User: The target is a bacterial sensory transduction regulator from Spirochaeta africana: MKERIRRVTLLFKELGYNIESEEYDEDAYTAGFHRAATPGGFIYIDRECRFLELAYTFLFSARLGAFLRAQMSILQDICYEFGCYYVVRTEGEDIIFTIHSKLYYAGLNYFSLKETLRDLTTAVQAVEEQVGILFDPDIEGSNYEGS

My starting minibinder is: SEEERIEAFRREVAAIGERVYREHGRSFEAFKEAFNEDALDAFERRFPGEPTEAASTAFGHSLRSVSKEALARIRAR

Backbone model:
């Protein structure tokens, strides 16, 4: 567990990411990651899993439910194109749309993590473009493509 | 037709953008907050219930297009 976490966080740092909000327990590790001018995300490492999981969460008002339902096939196609998957759930007055990617530890290295992050961030940016309501000029105006 | 409804909606969102820019264009944050709310109100009025994929896509595209134009104008001042 500790060696796995060190391996993962070292690779993120080598790719220029900052790691923050680390939480440890016996069975799991979570952290946030970010880099200037790109969408951030979350790291999840589970003792019982053979893969690293990466995620980005969109938080929408439940008022946008019909808007999102009408274009869900487009959002699904974006995730599919970049090798990602998604989960949608309603929690109170919020719709939580999470894009996930996973990378098995057997294949984890600098280049595989770089490409996985590139795909995840590209999917996140494409979803942001599609929905428009989350437009962020700091991401849009100074973004590095698929970095 | 659905296409005519979508085009009327696009024109309305553009008009909302111009009005909100005049009233709240002191910063993009102020613009975005007011614009998003008013644009969503217009969308719900024109496409009640379950909108089509085309209408929903047009809304997202209009939000982005109008917001980018407003940002460019604010930064050019």
């Amino acid at each position: 567990m500790k060696e796995r976490i060190r391996r993962v966080t070292l690779l993120f740092k080598e790719l220029g990411y900052n790691i923050e909000s680390e939480e440890y327990d016996e069975d799991a590790y979570t952290a946030g990651f970010h880099r200037a001018a790109t969408p951030g995300g979350f790291i999840y490492i589970d003792r019982e899993c053979r893969f690293l999981e990466l995620a980005y969460t969109f938080l929408f008002s439940a008022r946008l439910g019909a808007f999102l339902r009408a274009q869900m096939s487009i959002l699904q196609d974006i995730c599919y194109e970049f090798g990602c998957y998604y989960v949608v759930r309603t929690e109170g007055e919020d719709i939580i749309f999470t894009i996930h990617s996973k990378l098995y530890y057997a294949g984890l290295n600098y280049f595989s993590l770089k490409e996985t992050l590139r795909d995840l961030t590209t999917a996140v940016q494409a979803v942001e473009e599609q929905v428009g309501i989350l437009f962020d000029p700091d991401i849009e105006g100074s973004n590095y493509e698929g970095s | 037709s659905e296409e005519e409804r979508i085009e009327a909606f696009r024109r309305e969102v553009a008009a909302i953008g111009e009005r909100v820019y005049r009233e709240h264009g002191r910063s993009f944050e102020a613009f975005k907050e007011a614009f998003n709310e008013d644009a969503l109100d217009a969308f719900e009025r024109r496409f009640p219930g379950e909108p089509t994929e085309a209408a929903s896509t047009a809304f997202g595209h209009s939000l982005r297009s109008v917001s980018k134009e407003a940002l460019a104008r604010i930064r050019a001042r």

Where do they meet?

Reply: Binder helices 2 and 3 and their connecting loop cover two target stretches, R63 to I74 and E128 to P137. Acidic binder residues pair with target R63 and R69, while hydrophobic ones rest against target L64, F67, I133, F135 and P137. All structures and binding outcomes here are computed, not measured.

User: Should I prioritize L40D when choosing which binders to make?

Reply: No, predicted binding falls. In helix 2, aspartate trades leucine's packing against target R63 and L64 for a salt bridge to R63. The binder shifts, forming some polar contacts but losing its D41 and E50 salt bridges. The starting design remains the template, the best so far, on which each step builds.

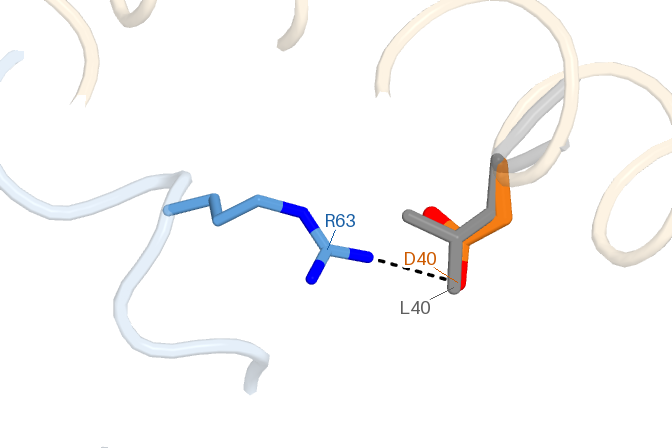
L40D near target R63, with the old binder laid onto the new pose, the old side chain gray, the new orange and the target blue. Here and below, any dashes link polar atoms that lie close in one sampled model; the text goes by what most predictions agree on, which may be fewer bonds.

User: What happens to binding in the L71Q variant?

Reply: It likely goes down. This helix 3 leucine lies against target F135 and P137, whereas glutamine only grazes F135. A polar amide probably suits that nonpolar patch poorly.

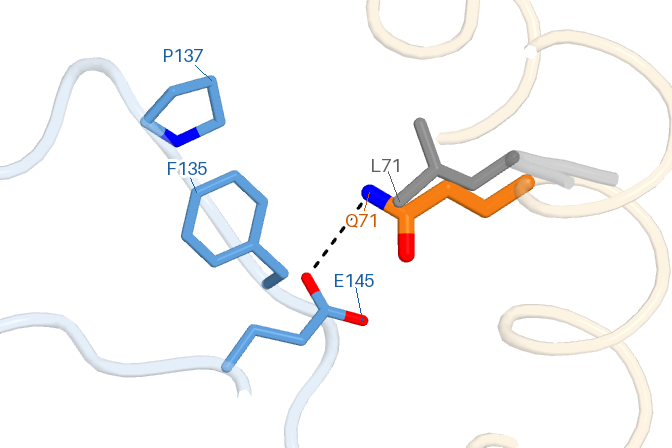
L71Q near target F135 and P137.

User: Can you tell me whether T57A improves affinity?

Reply: No, predicted affinity drops sharply, and the binder cannot be placed reliably. The helix 3 threonine only brushes target I74 and Q130, so its contacts don't explain the loss.

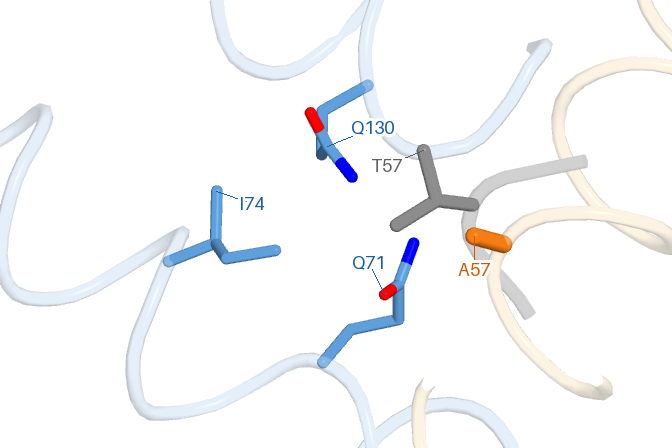
T57A near target Q71, I74 and Q130.

User: Is R64E+K68R likely to strengthen binding?

Reply: Yes, likely, and both helix 3 swaps enter the template. Binder position 64 loosens its contact with target E129, while position 68 leaves target F135 and a salt bridge with E140 to lie against L134. Binder F28, S67 and L71 also reach L134, though K32 loses its hydrogen bond to the target backbone. The added packing may explain the gain, but neither swap is isolated.

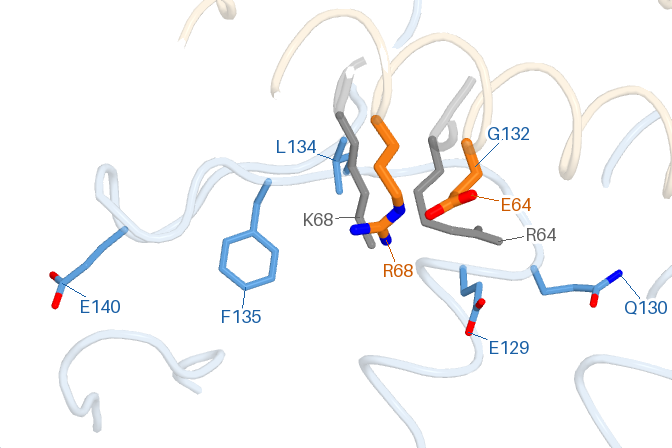
R64E+K68R near target E129, L134, F135 and E140.

User: Should I prioritize E44T+E50W?

Reply: No, predicted binding falls steeply, with no dependable pose. Binder E44 in helix 2 and E50 in the loop pair with target R63 and R69 respectively. Removing both charges plausibly hurts, though each swap's share is unknown.

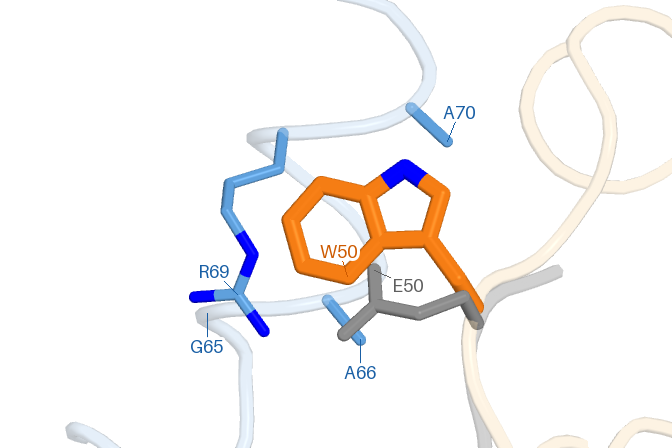
E50W near target A66 and R69, with the variant laid onto the earlier pose.

User: What happens to binding with T57S+F59Y?

Reply: It likely goes down a long way, and the binder's placement becomes uncertain. In helix 3, F59 rests on target F67, where an added hydroxyl may be hard to bury. Serine also removes a methyl from binder T57, so either swap could be responsible.

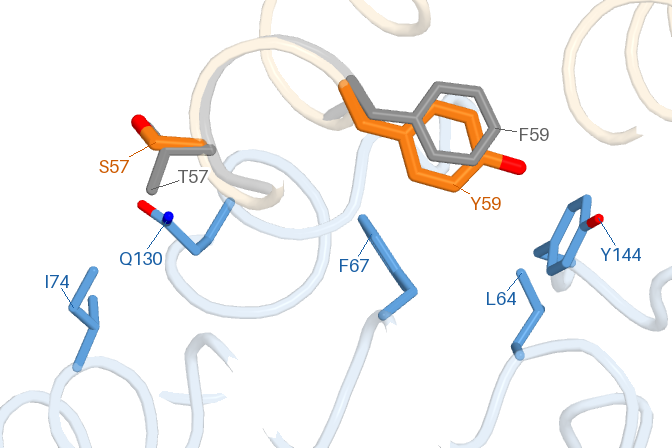
T57S+F59Y near target F67, I74 and Q130, with the variant laid onto the earlier pose.

User: Does R68E improve affinity?

Reply: No, modelled affinity drops. Both side chains lie against target L134, so the contacts give no clear reason. Another negative charge may be unwelcome near this acidic stretch of the target.

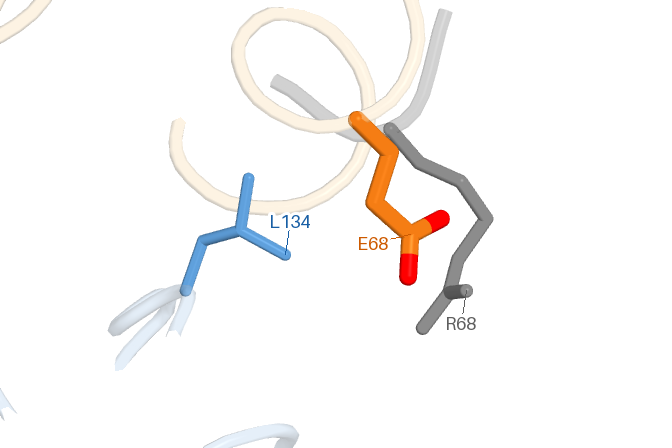
R68E beside target L134.

User: Is E29L likely to strengthen binding?

Reply: No, it probably weakens it greatly, leaving no convincing pose. Binder E29, in helix 2, only skims target I139, too little contact to account for this.

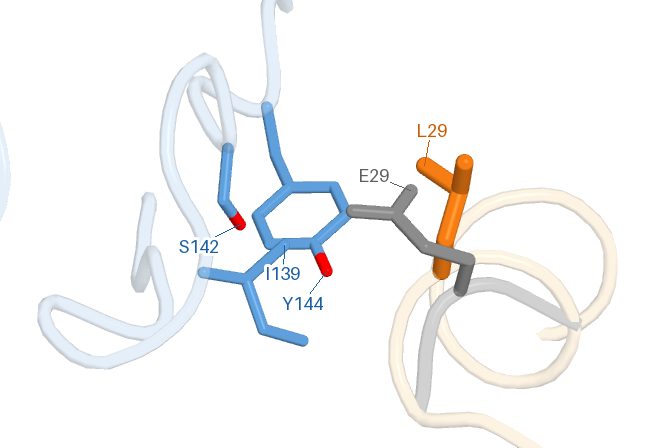
E29L near target I139, S142 and Y144.

User: Should I prioritize G60M?

Reply: No, predicted binding falls heavily, and no reliable arrangement emerges. This helix 3 glycine sits just within reach of target F67 and E129 through G132. Methionine probably needs more room than that close approach allows.

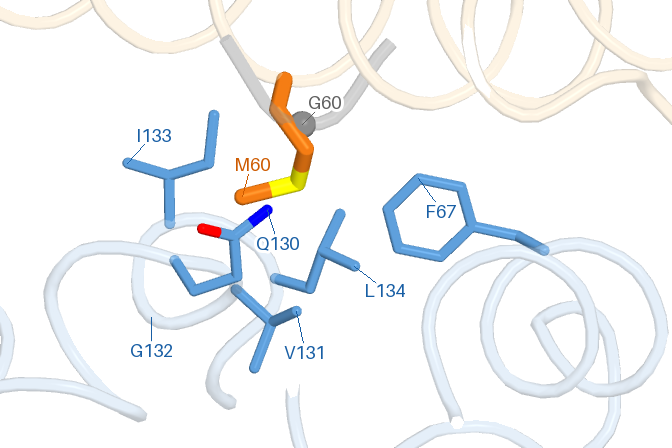
G60M near target F67, V131 and G132.

User: What happens to binding in the E53F variant?

Reply: It likely goes down substantially. Early in helix 3, glutamate lies against target I74, but phenylalanine meets target Q71 instead. Binder F28, S67 and L71 lose their packing on target L134, suggesting that the ring disturbs the fit farther away.

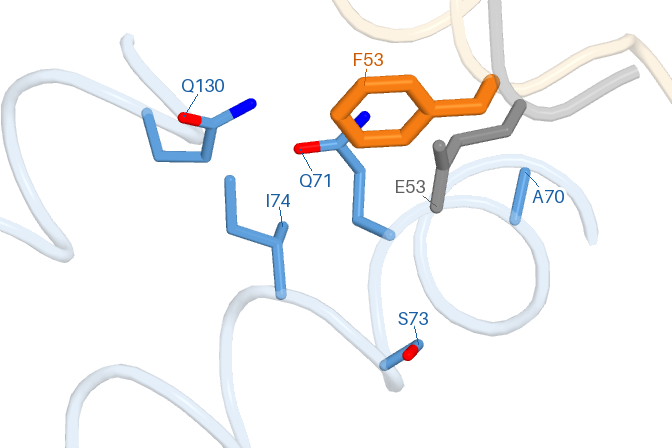
E53F near target Q71 and I74.

User: Does F28A improve affinity?

Reply: No, computed affinity drops sharply. The helix 2 ring rests on target L134, while alanine keeps no lasting contact. Binder L63 and L71 also lose packing on target G132 and L134, so bulk here seems to support the surrounding interface.

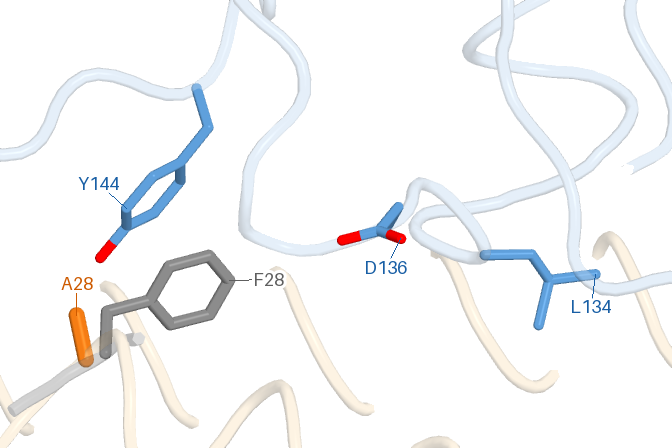
F28A near target L134, D136 and Y144.

User: Is S56A likely to strengthen binding?

Reply: Yes, likely, and it joins the template. The helix 3 serine hydrogen-bonds to target Q71 and the backbone of F67, and alanine nestles against the same residues. Those bonds may not repay the cost of taking a hydroxyl out of water, and alanine also favors a helix.

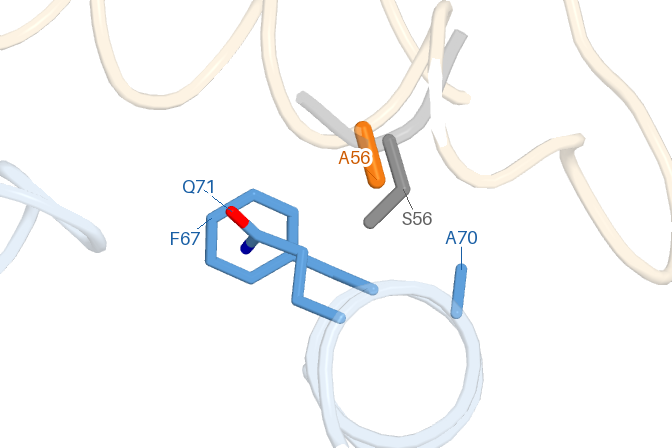
S56A near target F67, A70 and Q71.

User: Should I prioritize E64Y?

Reply: Yes, predicted binding rises, and the template takes this swap. Binder E64 puts a negative charge beside target E129. Tyrosine keeps that contact without the charge and reaches target F135, while binder H61 gains a hydrogen bond to target Q130. Less repulsion and more packing probably both help.

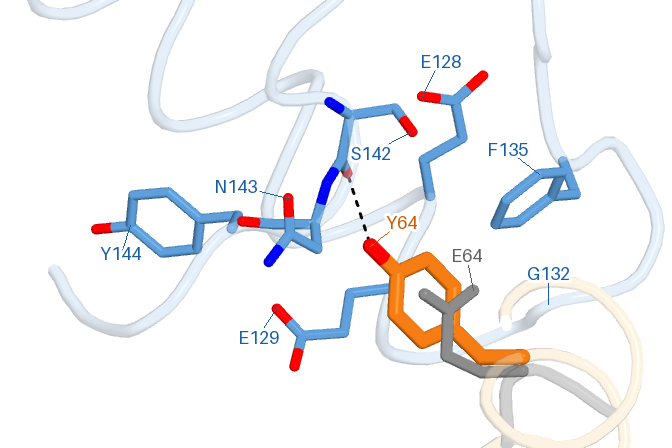
E64Y near target E129 and F135.

User: What happens to binding with T57N?

Reply: It likely goes down, although asparagine turns a glancing contact with target Q130 into a hydrogen bond. Binder E44 also stops packing against target R63. Since alanine fares badly too, threonine's branched shape may matter.

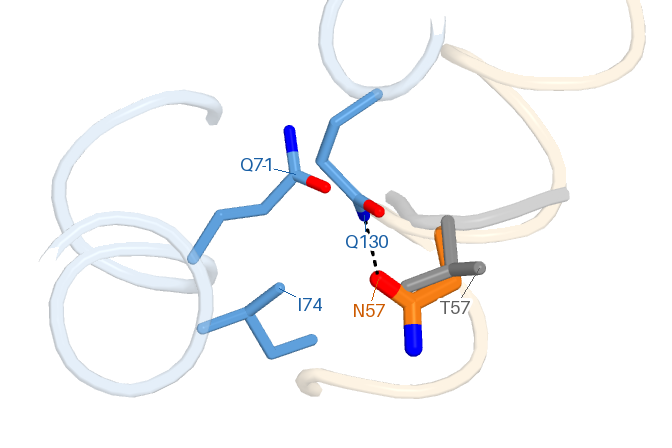
T57N near target Q71, I74 and Q130.

User: Tell me whether E37K+E44R improves affinity.

Reply: No, predicted affinity drops steeply. Both helix 2 glutamates form salt bridges with target R63, whereas lysine finds no stable partner and arginine only grazes target L134. The binder shifts, its L40 and D41 lose their hold on R63, and its F43 leaves target F67. Charge repulsion is a plausible cause.

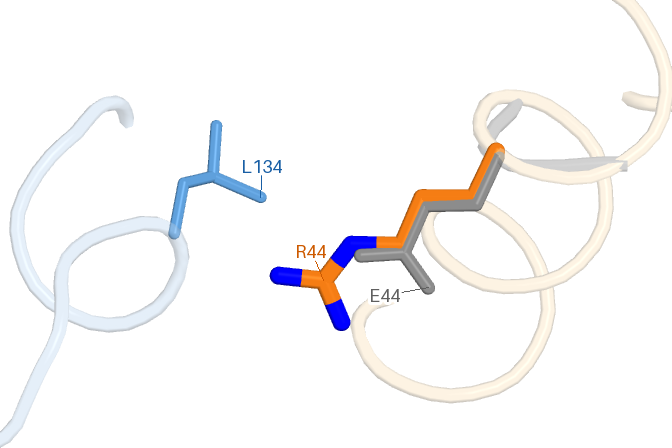
E44R near target L134, with the old binder laid onto the new pose.

User: Is E53Q likely to strengthen binding?

Reply: No, it is probably neutral, so the template keeps E53. Glutamine retains the packing against target I74 and adds a hydrogen bond to target S73, while binder E44 loses packing on target R63. Given the phenylalanine result, shape appears more important here than charge.

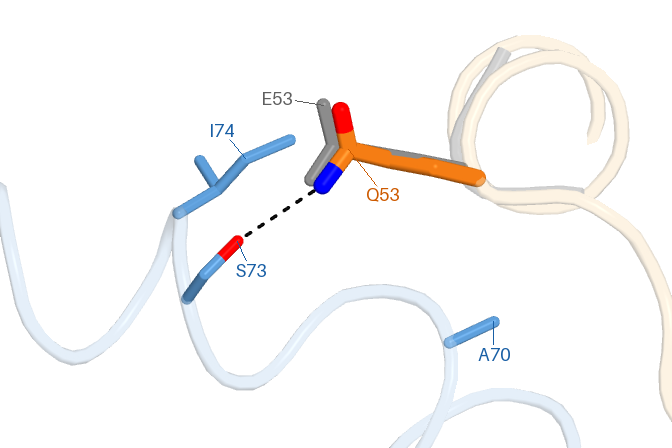
E53Q near target S73 and I74.

User: Should I prioritize F28L+A56G?

Reply: There is no particular reason to, as predicted binding is about unchanged. Leucine meets target L134 in place of the ring's current partners, F135 and P137, while glycine loosens contact with target F67 and Q71. Binder K32 bonds to the L134 backbone and binder Y64 reaches target G132, so gains may offset losses. Neither swap is kept.

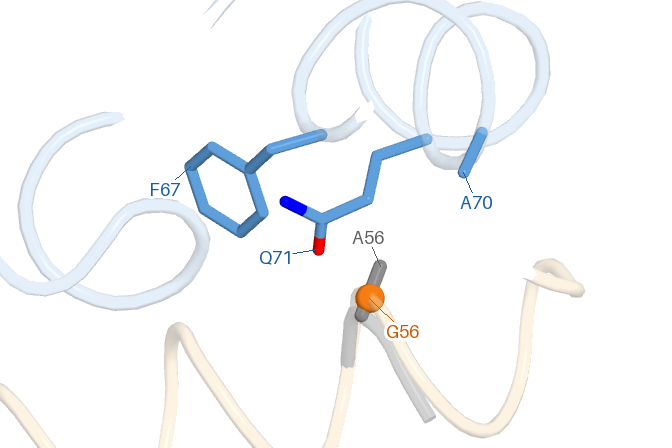
A56G near target F67, A70 and Q71.

User: What happens to binding in the K32Q variant?

Reply: It likely stays put, and the template is unchanged. The helix 2 lysine hydrogen-bonds to the backbone of target G132, while glutamine merely brushes target L134. That bond seems dispensable.

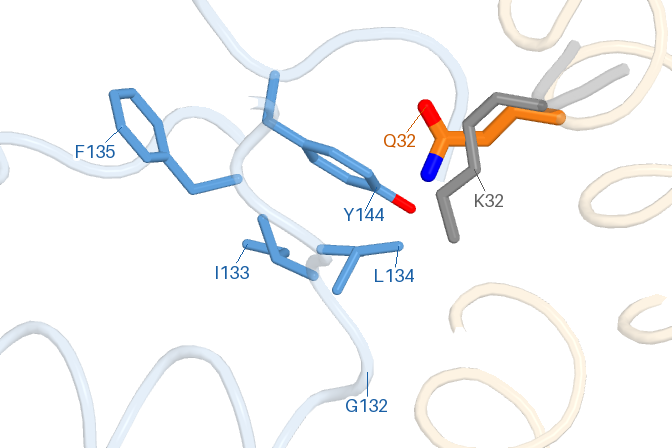
K32Q near target G132 and L134.

User: Does K32Q+A54E improve affinity?

Reply: No, predicted affinity is steady, and neither swap is kept. Glutamine again gives up the backbone bond, and binder position 54, in helix 3, makes no lasting target contact as either alanine or glutamate.

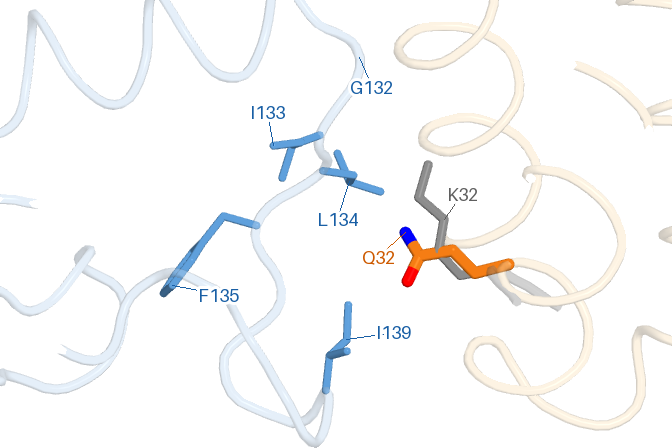
K32Q near target G132, L134 and I139.

User: Which design is best overall?

Reply: The template carrying S56A+R64Y+K68R, which has a confidently modelled interface and far better predicted binding than the start: SEEERIEAFRREVAAIGERVYREHGRSFEAFKEAFNEDALDAFERRFPGEPTEAAATAFGHSLYSVSREALARIRAR

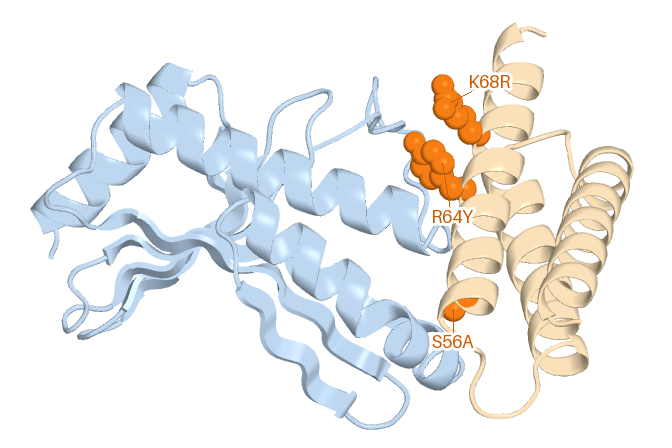
The final complex, with the target pale blue, the binder pale orange and side chains that differ from the start as orange spheres.

User: What does this target want from a binder?

Reply: The predictions favor hydrophobic cover for target F135 and P137, supplied by binder F28 and L71, with an uncharged aromatic at 64 spanning target E129 and F135. Leucine at 28 is tolerated, at least alongside A56G, and arginine suits 68 better than glutamate.

Around target F67, they favor binder F43 and F59 with a small, nonpolar alanine at 56, while keeping glycine at 60 and threonine at 57. Glutamate or glutamine at binder position 53 suits target I74. Target R63 is best met by binder L40 and the acidic E37, D41 and E44, and target R69 by binder E50.

On the binder, the predictions argue against positive charges facing target R63, bulky replacements at 53 or 60, polar ones at 40 or 71, alanine at 28 and leucine at 29. An added hydrogen bond does not ensure better predicted binding, and a residue with little contact is not necessarily free to change.